Designing a nanobody against a HicB-like antitoxin domain

The target is a HicB-like antitoxin domain-containing protein from Acidobacteriota, and the sequence used here may be only one domain of it. Antitoxins of the HicB family neutralize a partner toxin, HicA, that acts on RNA. The structures and the effects on binding described here are all computed, plausible estimates from a structure prediction model, and none has been measured.

Target sequence: MAELSYRVFYERLAEGGYQVIVPALPEIITYGRTLDEAREMAQDAILCHIKGLLKDGEEIPEDSSLSGPPICEELQVSV

The binder is a nanobody of 118 residues. Its numbering simply counts along the chain shown, not by an antibody scheme.

Starting binder sequence: QVQLQESGGGLVQAGGSLRLSCAASGSTDSIHSMGWYRQAPGKEREFVAAIGRIGQTNYADSVKGRFTISRDNAKNTVYLQMNSLKPEDTAVYYCAVLSSDEDYSRYWGQGTQVTVSS

The two are predicted to dock like this:
């Protein structure tokens, strides 16, 4: 049984809650009303997707080529 | 367990439009997302579009701007509006559901044929 790791990003929504983004698994769309719920939904959705790939005999994408968190910055421009 | 019923496929001329529907029944409370894949003859099945519970969407690059996915949460039904259709869009379109039920992660419909003639 292999351990799999995927980078997950949580985006706060204006109406409340967090959207889940899994770059290596773009088919995954889920959310949670709190960060804790979003984390649980992300883990569950990833597991469900991977089980589906295994059942269908498809290759399992890896996230090992990604390292470190995304870089976020503010840039100021004058108009 | 989730059962899926697609409808709305058919024959259309290039530049035309079709709307696909997929209704989910059974254990729908644990659905993360619903979406569409397609498979053309001799090709592997490819992702088309998906929509989450609160309306979040994702599209394959090849269909952005032409296809729109939507859902009716009360009916557990997802729709794919396909505009500006091209012969390259010809494929069997499969509804897919990602669900957290205990046995399965992805559920597939039987598929509906879309044929775009030039």
């Amino acid at each position: 049984m292999a351990e799999l790791s995927y980078r997950v990003f949580y985006e706060r929504l204006a109406e409340g809650g967090y959207q889940v983004i899994v770059p290596a698994l773009p088919e995954i769309i889920t959310y949670g009303r709190t960060l804790d719920e979003a984390r649980e939904m992300a883990q569950d959705a990833i597991l469900c997707h991977i089980k589906g790939l295994l059942k269908d005999g498809e290759e399992i994408p890896e996230d090992s080529s990604l390292s470190g968190p995304p870089i976020c910055e503010e840039l100021q421009v004058s108009v | 367990q989730v059962q899926l019923q697609e409808s709305g496929g058919g024959l259309v001329q290039a530049g035309g439009s079709l709307r696909l529907s997929c209704a989910a029944s059974g254990s729908t409370d644990s659905i993360h997302s619903m979406g569409w894949y397609r498979q053309a003859p001799g090709k592997e099945r490819e992702f088309v579009a998906a929509i989450g519970r609160i309306g979040q969407t994702n599209y394959a690059d090849s269909v952005k701007g032409r296809f729109t996915i939507s859902r009716d949460n009360a009916k557990n039904t997802v729709y794919l509006q396909m505009n500006s259709l091209k012969p390259e869009d010809t494929a069997v379109y499969y509804c897919a559901v990602l669900s957290s039920d205990e046995d399965y992660s992805r559920y597939w419909g039987q598929g509906t044929q879309v044929t775009v003639s030039s």

The site on the target combines a helical face (Met41, Asp44, Ala45, Leu47, Cys48, His49, Lys51), a strand and loop edge (Leu13, Gln19, Ile21, Pro26 to Tyr31), and an acidic patch at Asp56 and Glu58. It is therefore partly oily and partly negative. In the starting model, binder CDR1 and CDR2 lie along the edge, CDR3 lies on the helix, and binder Arg106 forms salt bridges with Asp56 and Glu58.

The first step is a single substitution in CDR3, Tyr104 to Asn. The tyrosine makes no steady contact with the target. The change is predicted to boost binding, and the new design becomes the template. Asn104 now packs against target Cys48, perhaps because a less bulky side chain fits better beside the helix.

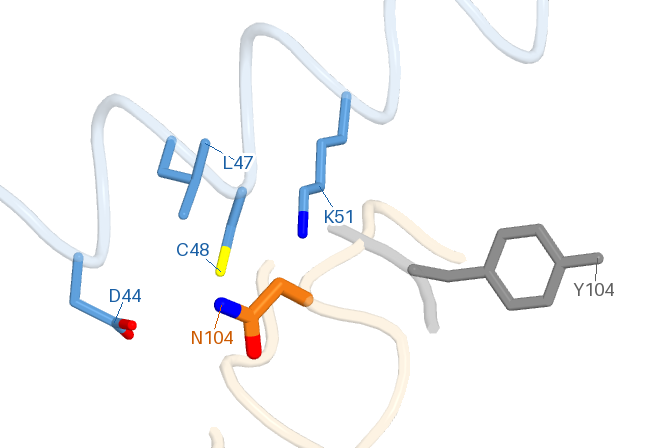
Binder Tyr104 to Asn, old side chain gray and new one orange, with target Asp44, Leu47, Cys48 and Lys51 in blue. Throughout, dashed lines are the polar contacts of just the one model drawn; some don't hold up in repeat predictions, and the text doesn't count them.

The next step combines Gly52 to Arg in CDR2 with Ser100 to Asp and Asp103 to Glu in CDR3. Gly52 only grazes target Ile29, Ser100 hydrogen-bonds to Asp44, and Asp103 lies near Lys51. Computed binding goes down sharply, and the template stays. The model finds no placement it trusts, so new contacts cannot be read. One likely problem is the added negative charge at position 100, facing the target's own Asp44.

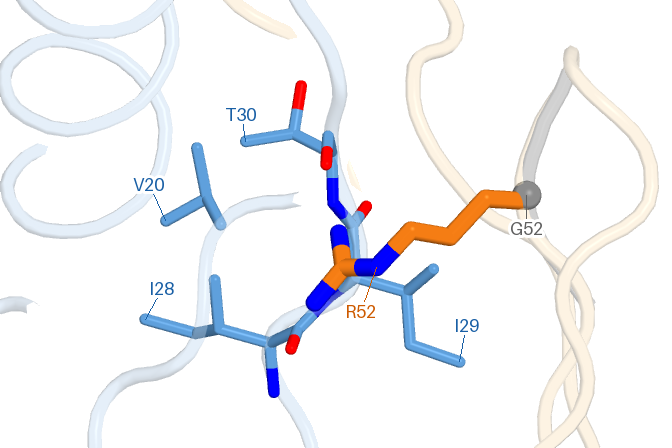
Binder Gly52 to Arg, shown with target Val20, Ile28, Ile29 and Thr30.

Gly52 to Leu is now paired with Leu98 to Tyr. Leu98, in CDR3, packs on target Ala45, Cys48 and His49, while Gly52 still makes only slight contact with Ile29. The pair is predicted to diminish binding severely, so the template is unchanged. Again the interface is not resolved reliably. Both new side chains are larger, which may crowd the contact, but the two effects cannot be separated.

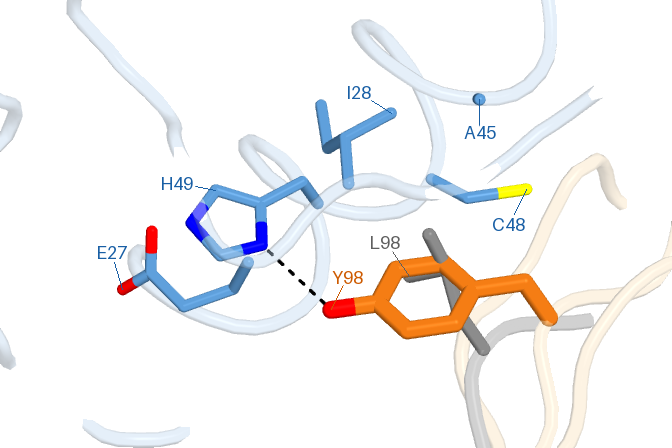
Binder Leu98 to Tyr, shown with target Glu27, Ile28, Ala45, Cys48 and His49.

Three substitutions follow: Ile54 to Lys in CDR2, and Leu98 to His and Ser105 to Gly in CDR3. Ile54 packs on target Tyr31, Leu98 on Ala45, Cys48 and His49, and Ser105 makes only light contact with the helix. Computed binding goes up, and this triple variant is the new template. Lys54 reaches Leu13 as well as Tyr31. His98 packs on Glu27, Cys48 and His49 and hydrogen-bonds to His49. Elsewhere, Asp103 gains a salt bridge with Lys51, and Asn104 gains hydrogen bonds to Asp44. The added polar contacts probably help, though no single change can claim the gain.

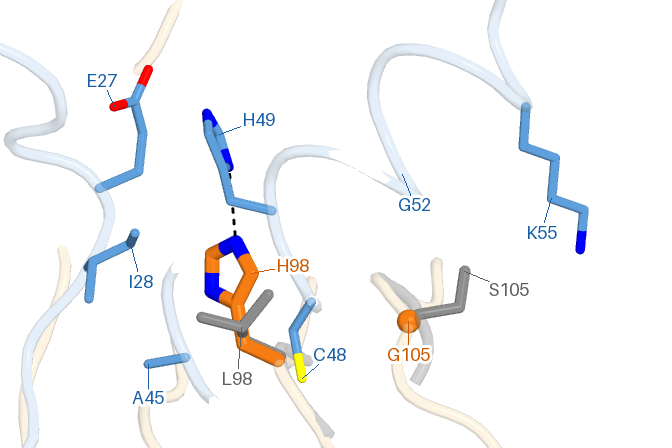
Binder Leu98 to His and Ser105 to Gly, shown with target Glu27, Ile28, Ala45, Cys48, His49, Gly52 and Lys55.

This step makes three positions oily: Lys54 to Phe, Gln56 to Phe and His98 to Leu. Lys54 and His98 have the contacts just described, and Gln56, in CDR2, packs on target Gln19 and Ile29. Binding is predicted to diminish greatly, and the template is kept. Phe54 keeps Tyr31 but loses Leu13, Phe56 touches Leu13, Gln19 and Tyr31, and Leu98 returns to Ala45, Cys48 and His49. Tyr37 gains a hydrogen bond to Glu27, but the polar links from Asp103 to Lys51 and from Asn104 to Asp44 vanish. That loss of polar contacts may explain the drop, without showing which substitution causes it.

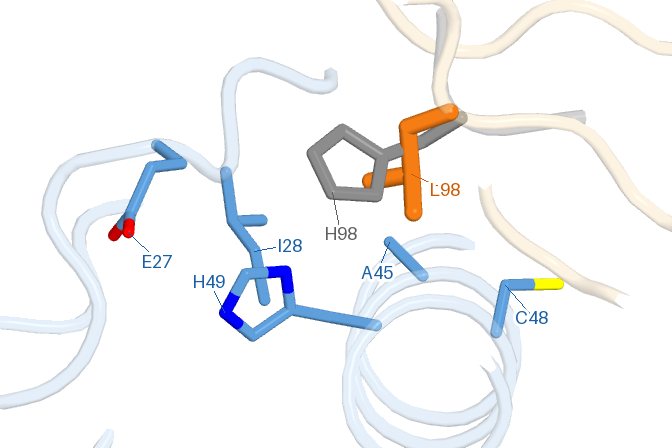
Binder His98 to Leu, shown with target Glu27, Ile28, Ala45, Cys48 and His49.

Next comes Ala50 to Leu, alone, in CDR2, where the alanine packs on target Ile29. Computed binding goes down by a large margin, leaving the template as it was. No dependable contacts emerge for Leu50. The leucine is probably too large for the space the alanine occupies.

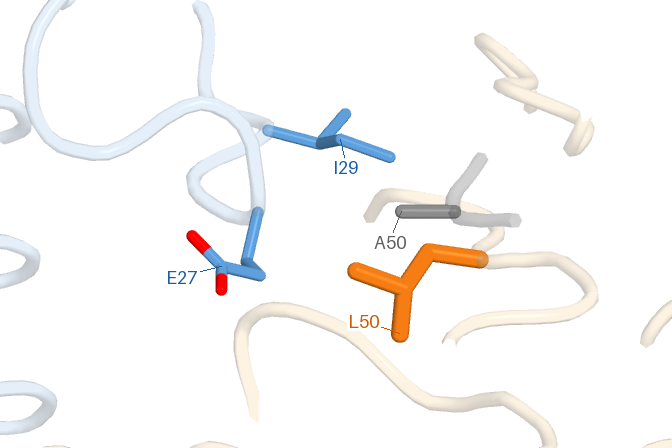
Binder Ala50 to Leu, shown with target Glu27 and Ile29.

Ser99 to Gly is also tested alone. Ser99 sits in CDR3 and lightly touches target Cys48. The substitution is predicted to diminish binding strongly, and the template stands. Gly99 still only brushes Cys48 and Asp44, but neighboring contacts disappear: the Ser100 hydrogen bond to Asp44, the Asp103 salt bridge with Lys51, and the Asn104 hydrogen bond to the backbone of Asp44. Glycine's extra flexibility may loosen the loop that holds them.

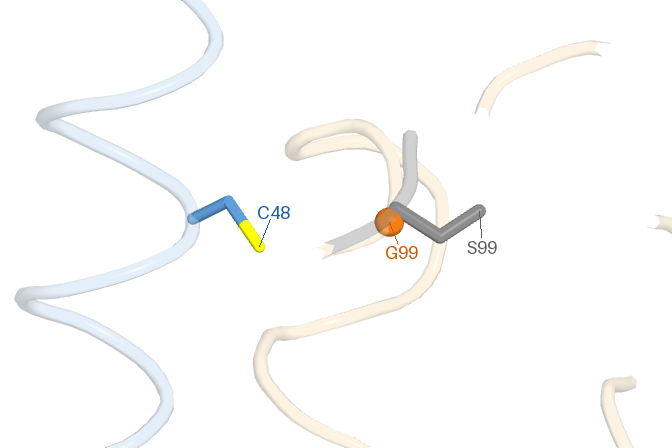
Binder Ser99 to Gly, shown with target Cys48.

The same serine is then changed the other way, Ser99 to Arg, from the same light contact with Cys48. Computed binding again falls far below the template, which remains in use. The model gives no trustworthy arrangement. Arginine is much larger than serine, and bulk is a reasonable suspect this close to the helix.

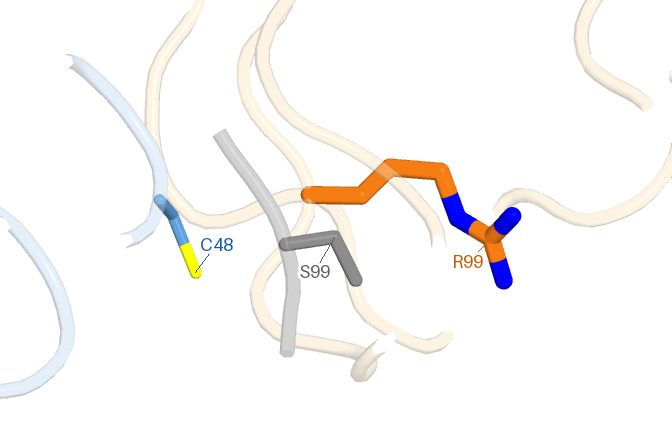
Binder Ser99 to Arg, shown with target Cys48.

Now Ser33 to Glu in CDR1 joins Ile51 to Glu and Asn58 to Thr in CDR2. Ser33 packs on target Ile29, Ile51 grazes it, and Asn58 packs there too while hydrogen-bonding to the backbone of Pro26. Together they are predicted to diminish binding drastically, and the template does not change. The new contacts are left undefined. Two negative charges beside an oily isoleucine are a likely burden, although the loss of Asn58 may also matter.

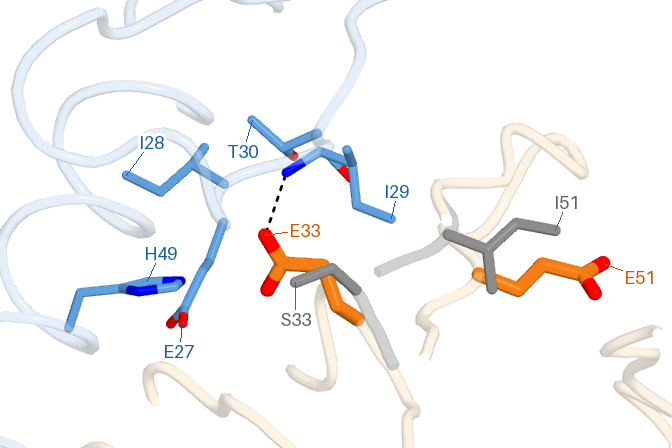
Binder Ser33 to Glu and Ile51 to Glu, shown with target Glu27, Ile28, Ile29, Thr30 and His49.

Gln56 to Lys in CDR2 is combined with Asn104 to Met in CDR3. Gln56 packs on target Gln19 and Ile29. Asn104 hydrogen-bonds to Asp44 and packs on Leu47, Cys48 and Lys51. Computed binding goes up, and the pair is carried forward as the template. Lys56 adds contact with Ile21, and Met104 packs on Asp44, Leu47 and Cys48. Ser33 and His98 now also meet Ile28, while the hydrogen bonds from His32 and Ser100 to Asp44 are lost. Broader packing may outweigh those losses, but the two substitutions are not separated.

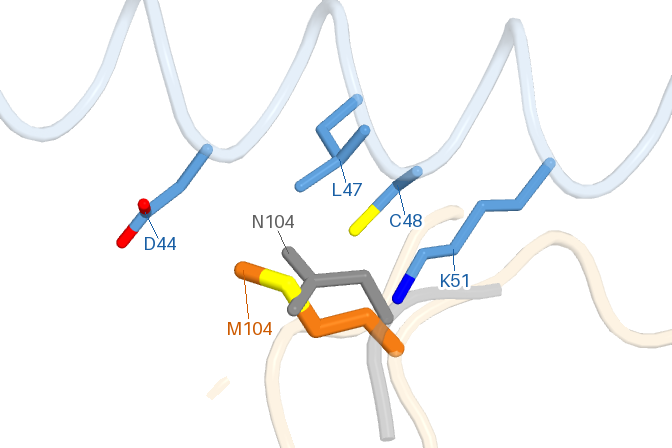
Binder Asn104 to Met, shown with target Asp44, Leu47, Cys48 and Lys51.

The next trio is Lys54 to Phe, Ser99 to Asp and Arg106 to Tyr. Lys54 packs on target Leu13 and Tyr31, Ser99 brushes Cys48, and Arg106 packs on Gly52 and forms salt bridges with Asp56 and Glu58. Binding is predicted to diminish heavily, and the template is retained. The model cannot place the complex with confidence. Tyrosine has no positive charge to offer the two acids, a probable contributor among the three.

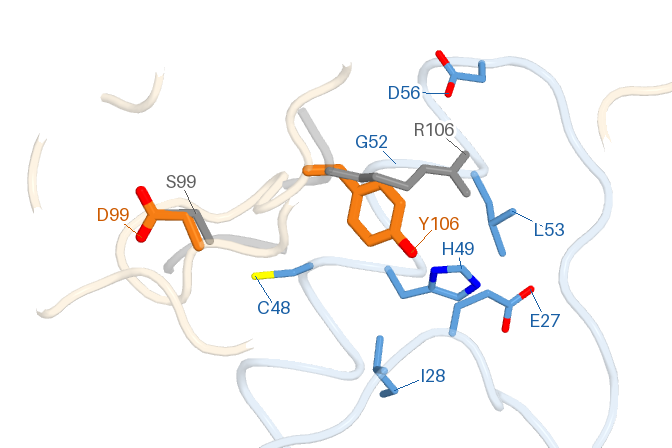
Binder Arg106 to Tyr and Ser99 to Asp, shown with target Glu27, Ile28, Cys48, His49, Gly52, Leu53 and Asp56.

Three CDR3 positions change together: Ser99 to Asp, Ser100 to Asn and Gly105 to Arg. All three make only light contact with target Cys48, and Ser100 also lies near Asp44. Computed binding goes down steeply, so the template holds. No reliable interface appears. Every replacement is larger than the residue it replaces, so crowding in this loop is a fair guess.

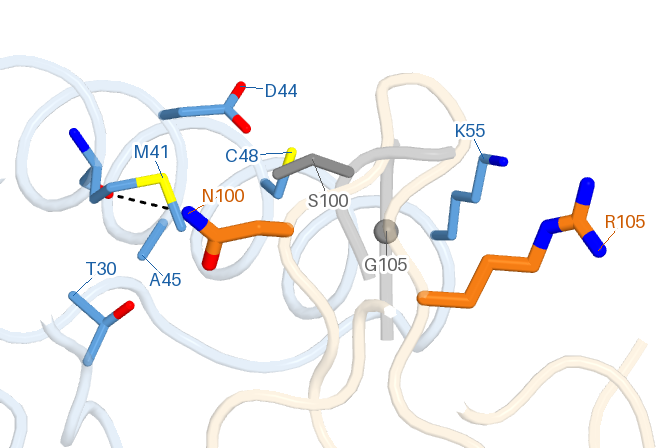
Binder Ser100 to Asn and Gly105 to Arg, shown with target Thr30, Met41, Asp44, Ala45, Cys48 and Lys55.

Ser100 to Asp is now made on its own, starting from slight contact with Asp44 and Cys48. It is predicted to diminish binding markedly, and the template stays put. Here the cause is easier to infer: Asp100 sits close to target Asp44, and like charges repel.

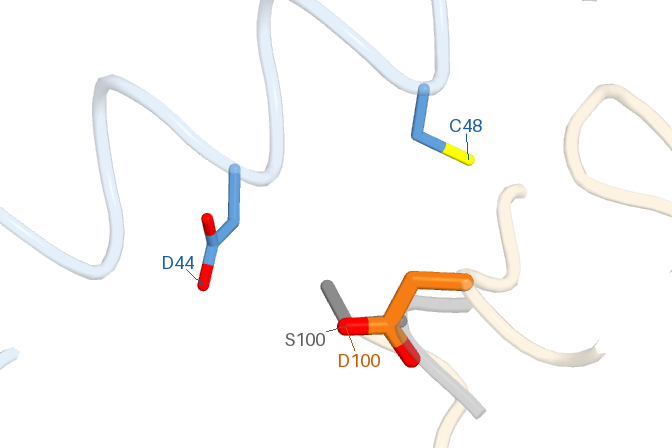
Binder Ser100 to Asp, shown with target Asp44 and Cys48.

Gly52 to Ala is paired with Arg106 to Lys. Gly52 grazes target Ile29, and Arg106 holds Gly52 of the target along with Asp56 and Glu58. Computed binding drops far down, and the template is unaltered. The resulting contacts are too uncertain to interpret. Lysine keeps the positive charge, so either charge alone is not enough at 106 or the added methyl group at 52 does the harm.

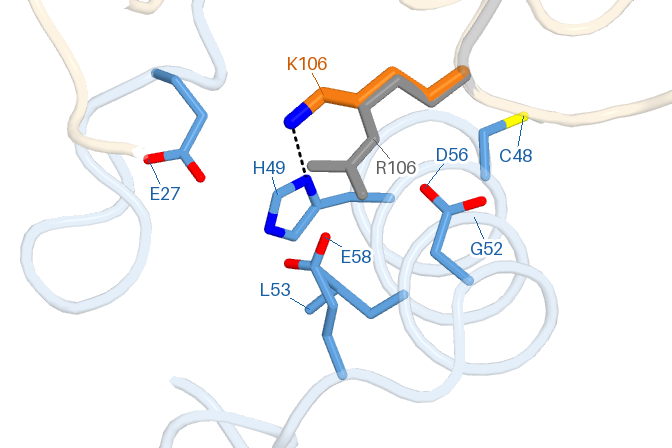
Binder Arg106 to Lys, shown with target Glu27, Cys48, His49, Gly52, Leu53, Asp56 and Glu58.

Ser33 to Ala and Thr57 to Ala follow. Ser33 hydrogen-bonds to the backbone of target Glu27 and packs on Ile28 and Ile29, while Thr57 barely reaches Ile29. The pair is predicted to diminish binding by a wide margin, and the template persists. Ala33 keeps only Ile29, and His98 loses Ile28, though Arg106 gains a hydrogen bond to the backbone of Gly52. The missing hydroxyl at 33 is a likely factor, since alanine cannot replace its hydrogen bond.

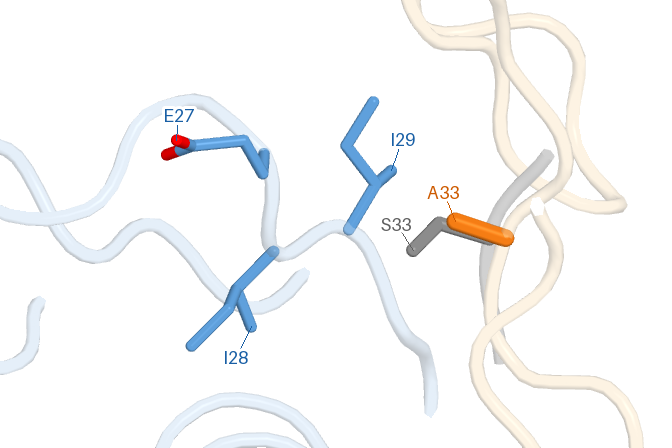
Binder Ser33 to Ala, shown with target Glu27, Ile28 and Ile29.

Lys54 to Ser is tested alone, replacing a side chain that packs on target Leu13 and Tyr31. Computed binding goes down, this time plainly rather than drastically, and the template remains. Ser54 hydrogen-bonds to Gln19, but Ser33 loses Ile28 and Asn58 loses its packing on Pro26. Serine is probably too short to cover Leu13 and Tyr31.

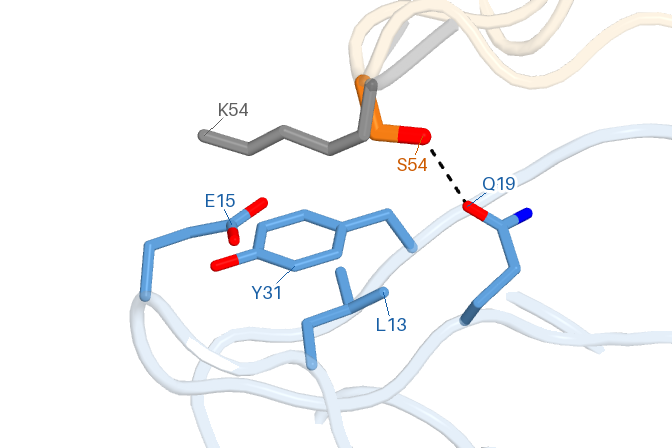
Binder Lys54 to Ser, shown with target Leu13, Glu15, Gln19 and Tyr31.

Ser33 to Tyr is joined by Lys54 to Arg. Ser33 has its hydrogen bond to the backbone of Glu27 and its packing on Ile28 and Ile29, and Lys54 covers Leu13 and Tyr31. Binding is predicted to diminish very strongly, and the template is not replaced. The model offers no firm view of the new contacts. Tyrosine's bulk at 33 may be at fault, since arginine preserves the charge at 54.

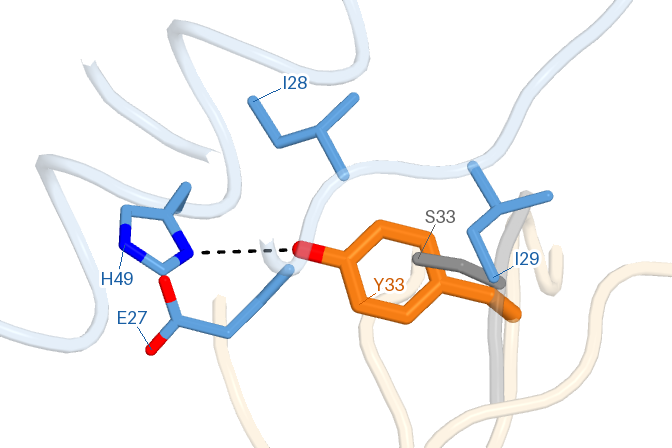
Binder Ser33 to Tyr, shown with target Glu27, Ile28, Ile29 and His49.

Ser33 to Thr, Gly55 to Ser and Arg106 to Phe are made together. Ser33 and Arg106 have the contacts already described, and Gly55 in CDR2 only skims target Gln19. Computed binding goes down profoundly, and the template survives. The binding arrangement is again unresolved. Phenylalanine cannot form salt bridges with Asp56 and Glu58, which probably accounts for part of the loss.

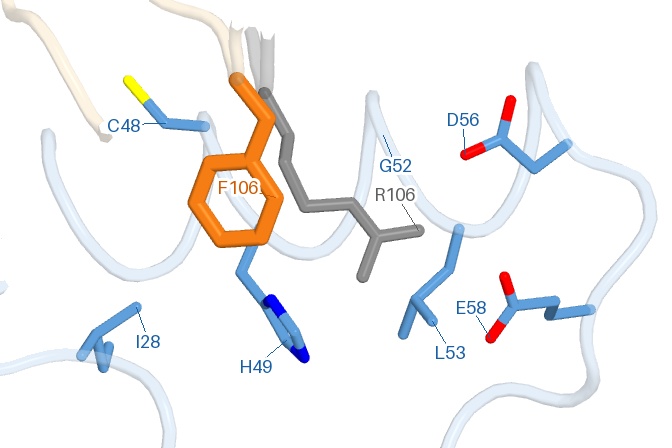
Binder Arg106 to Phe, shown with target Ile28, Cys48, His49, Gly52, Leu53, Asp56 and Glu58.

The best design overall is therefore the one carrying Lys54, Lys56, His98, Met104 and Gly105, and its predicted binding is far better than that of the starting nanobody.

Final binder sequence: QVQLQESGGGLVQAGGSLRLSCAASGSTDSIHSMGWYRQAPGKEREFVAAIGRKGKTNYADSVKGRFTISRDNAKNTVYLQMNSLKPEDTAVYYCAVHSSDEDMGRYWGQGTQVTVSS

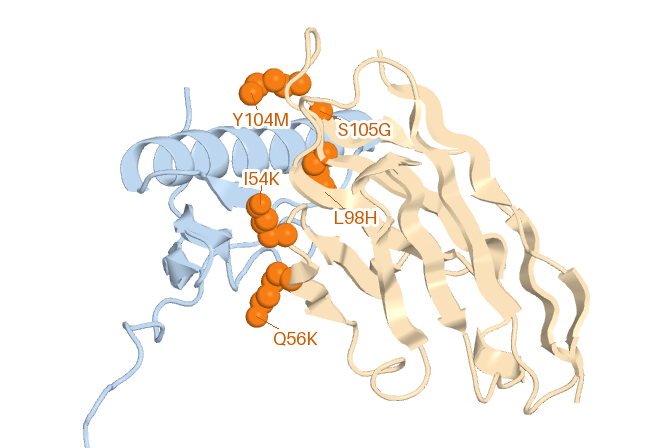
The whole final complex, target pale blue and binder pale orange, with the side chains that differ from the start as orange spheres.

Taken together, the predictions favor a binder that answers each part of this target in kind. For the acidic patch at Asp56 and Glu58, they favor arginine at 106, supported in the final model by Arg45; Tyr, Phe and Lys at 106 all accompany large losses, though never alone. Along the strand edge, they favor long, positively charged side chains at 54 and 56, which also pack on Leu13, Gln19, Ile21 and Tyr31. Only the loss at Lys54 to Ser is isolated. Near Glu27 and the isoleucines, small residues look best: alanine at 50, by a single substitution, and serine at 33, less certainly. Asn58 holds the backbone of Pro26.

On the helix, His98 and Met104 appear to suit Cys48 and its neighbors, though each arrives with other changes. Ser99 tolerates neither glycine nor arginine in the model. The clearest thing to avoid is negative charge at 100, facing Asp44. Replacing Gly52 also looks risky, but every test of it includes another substitution.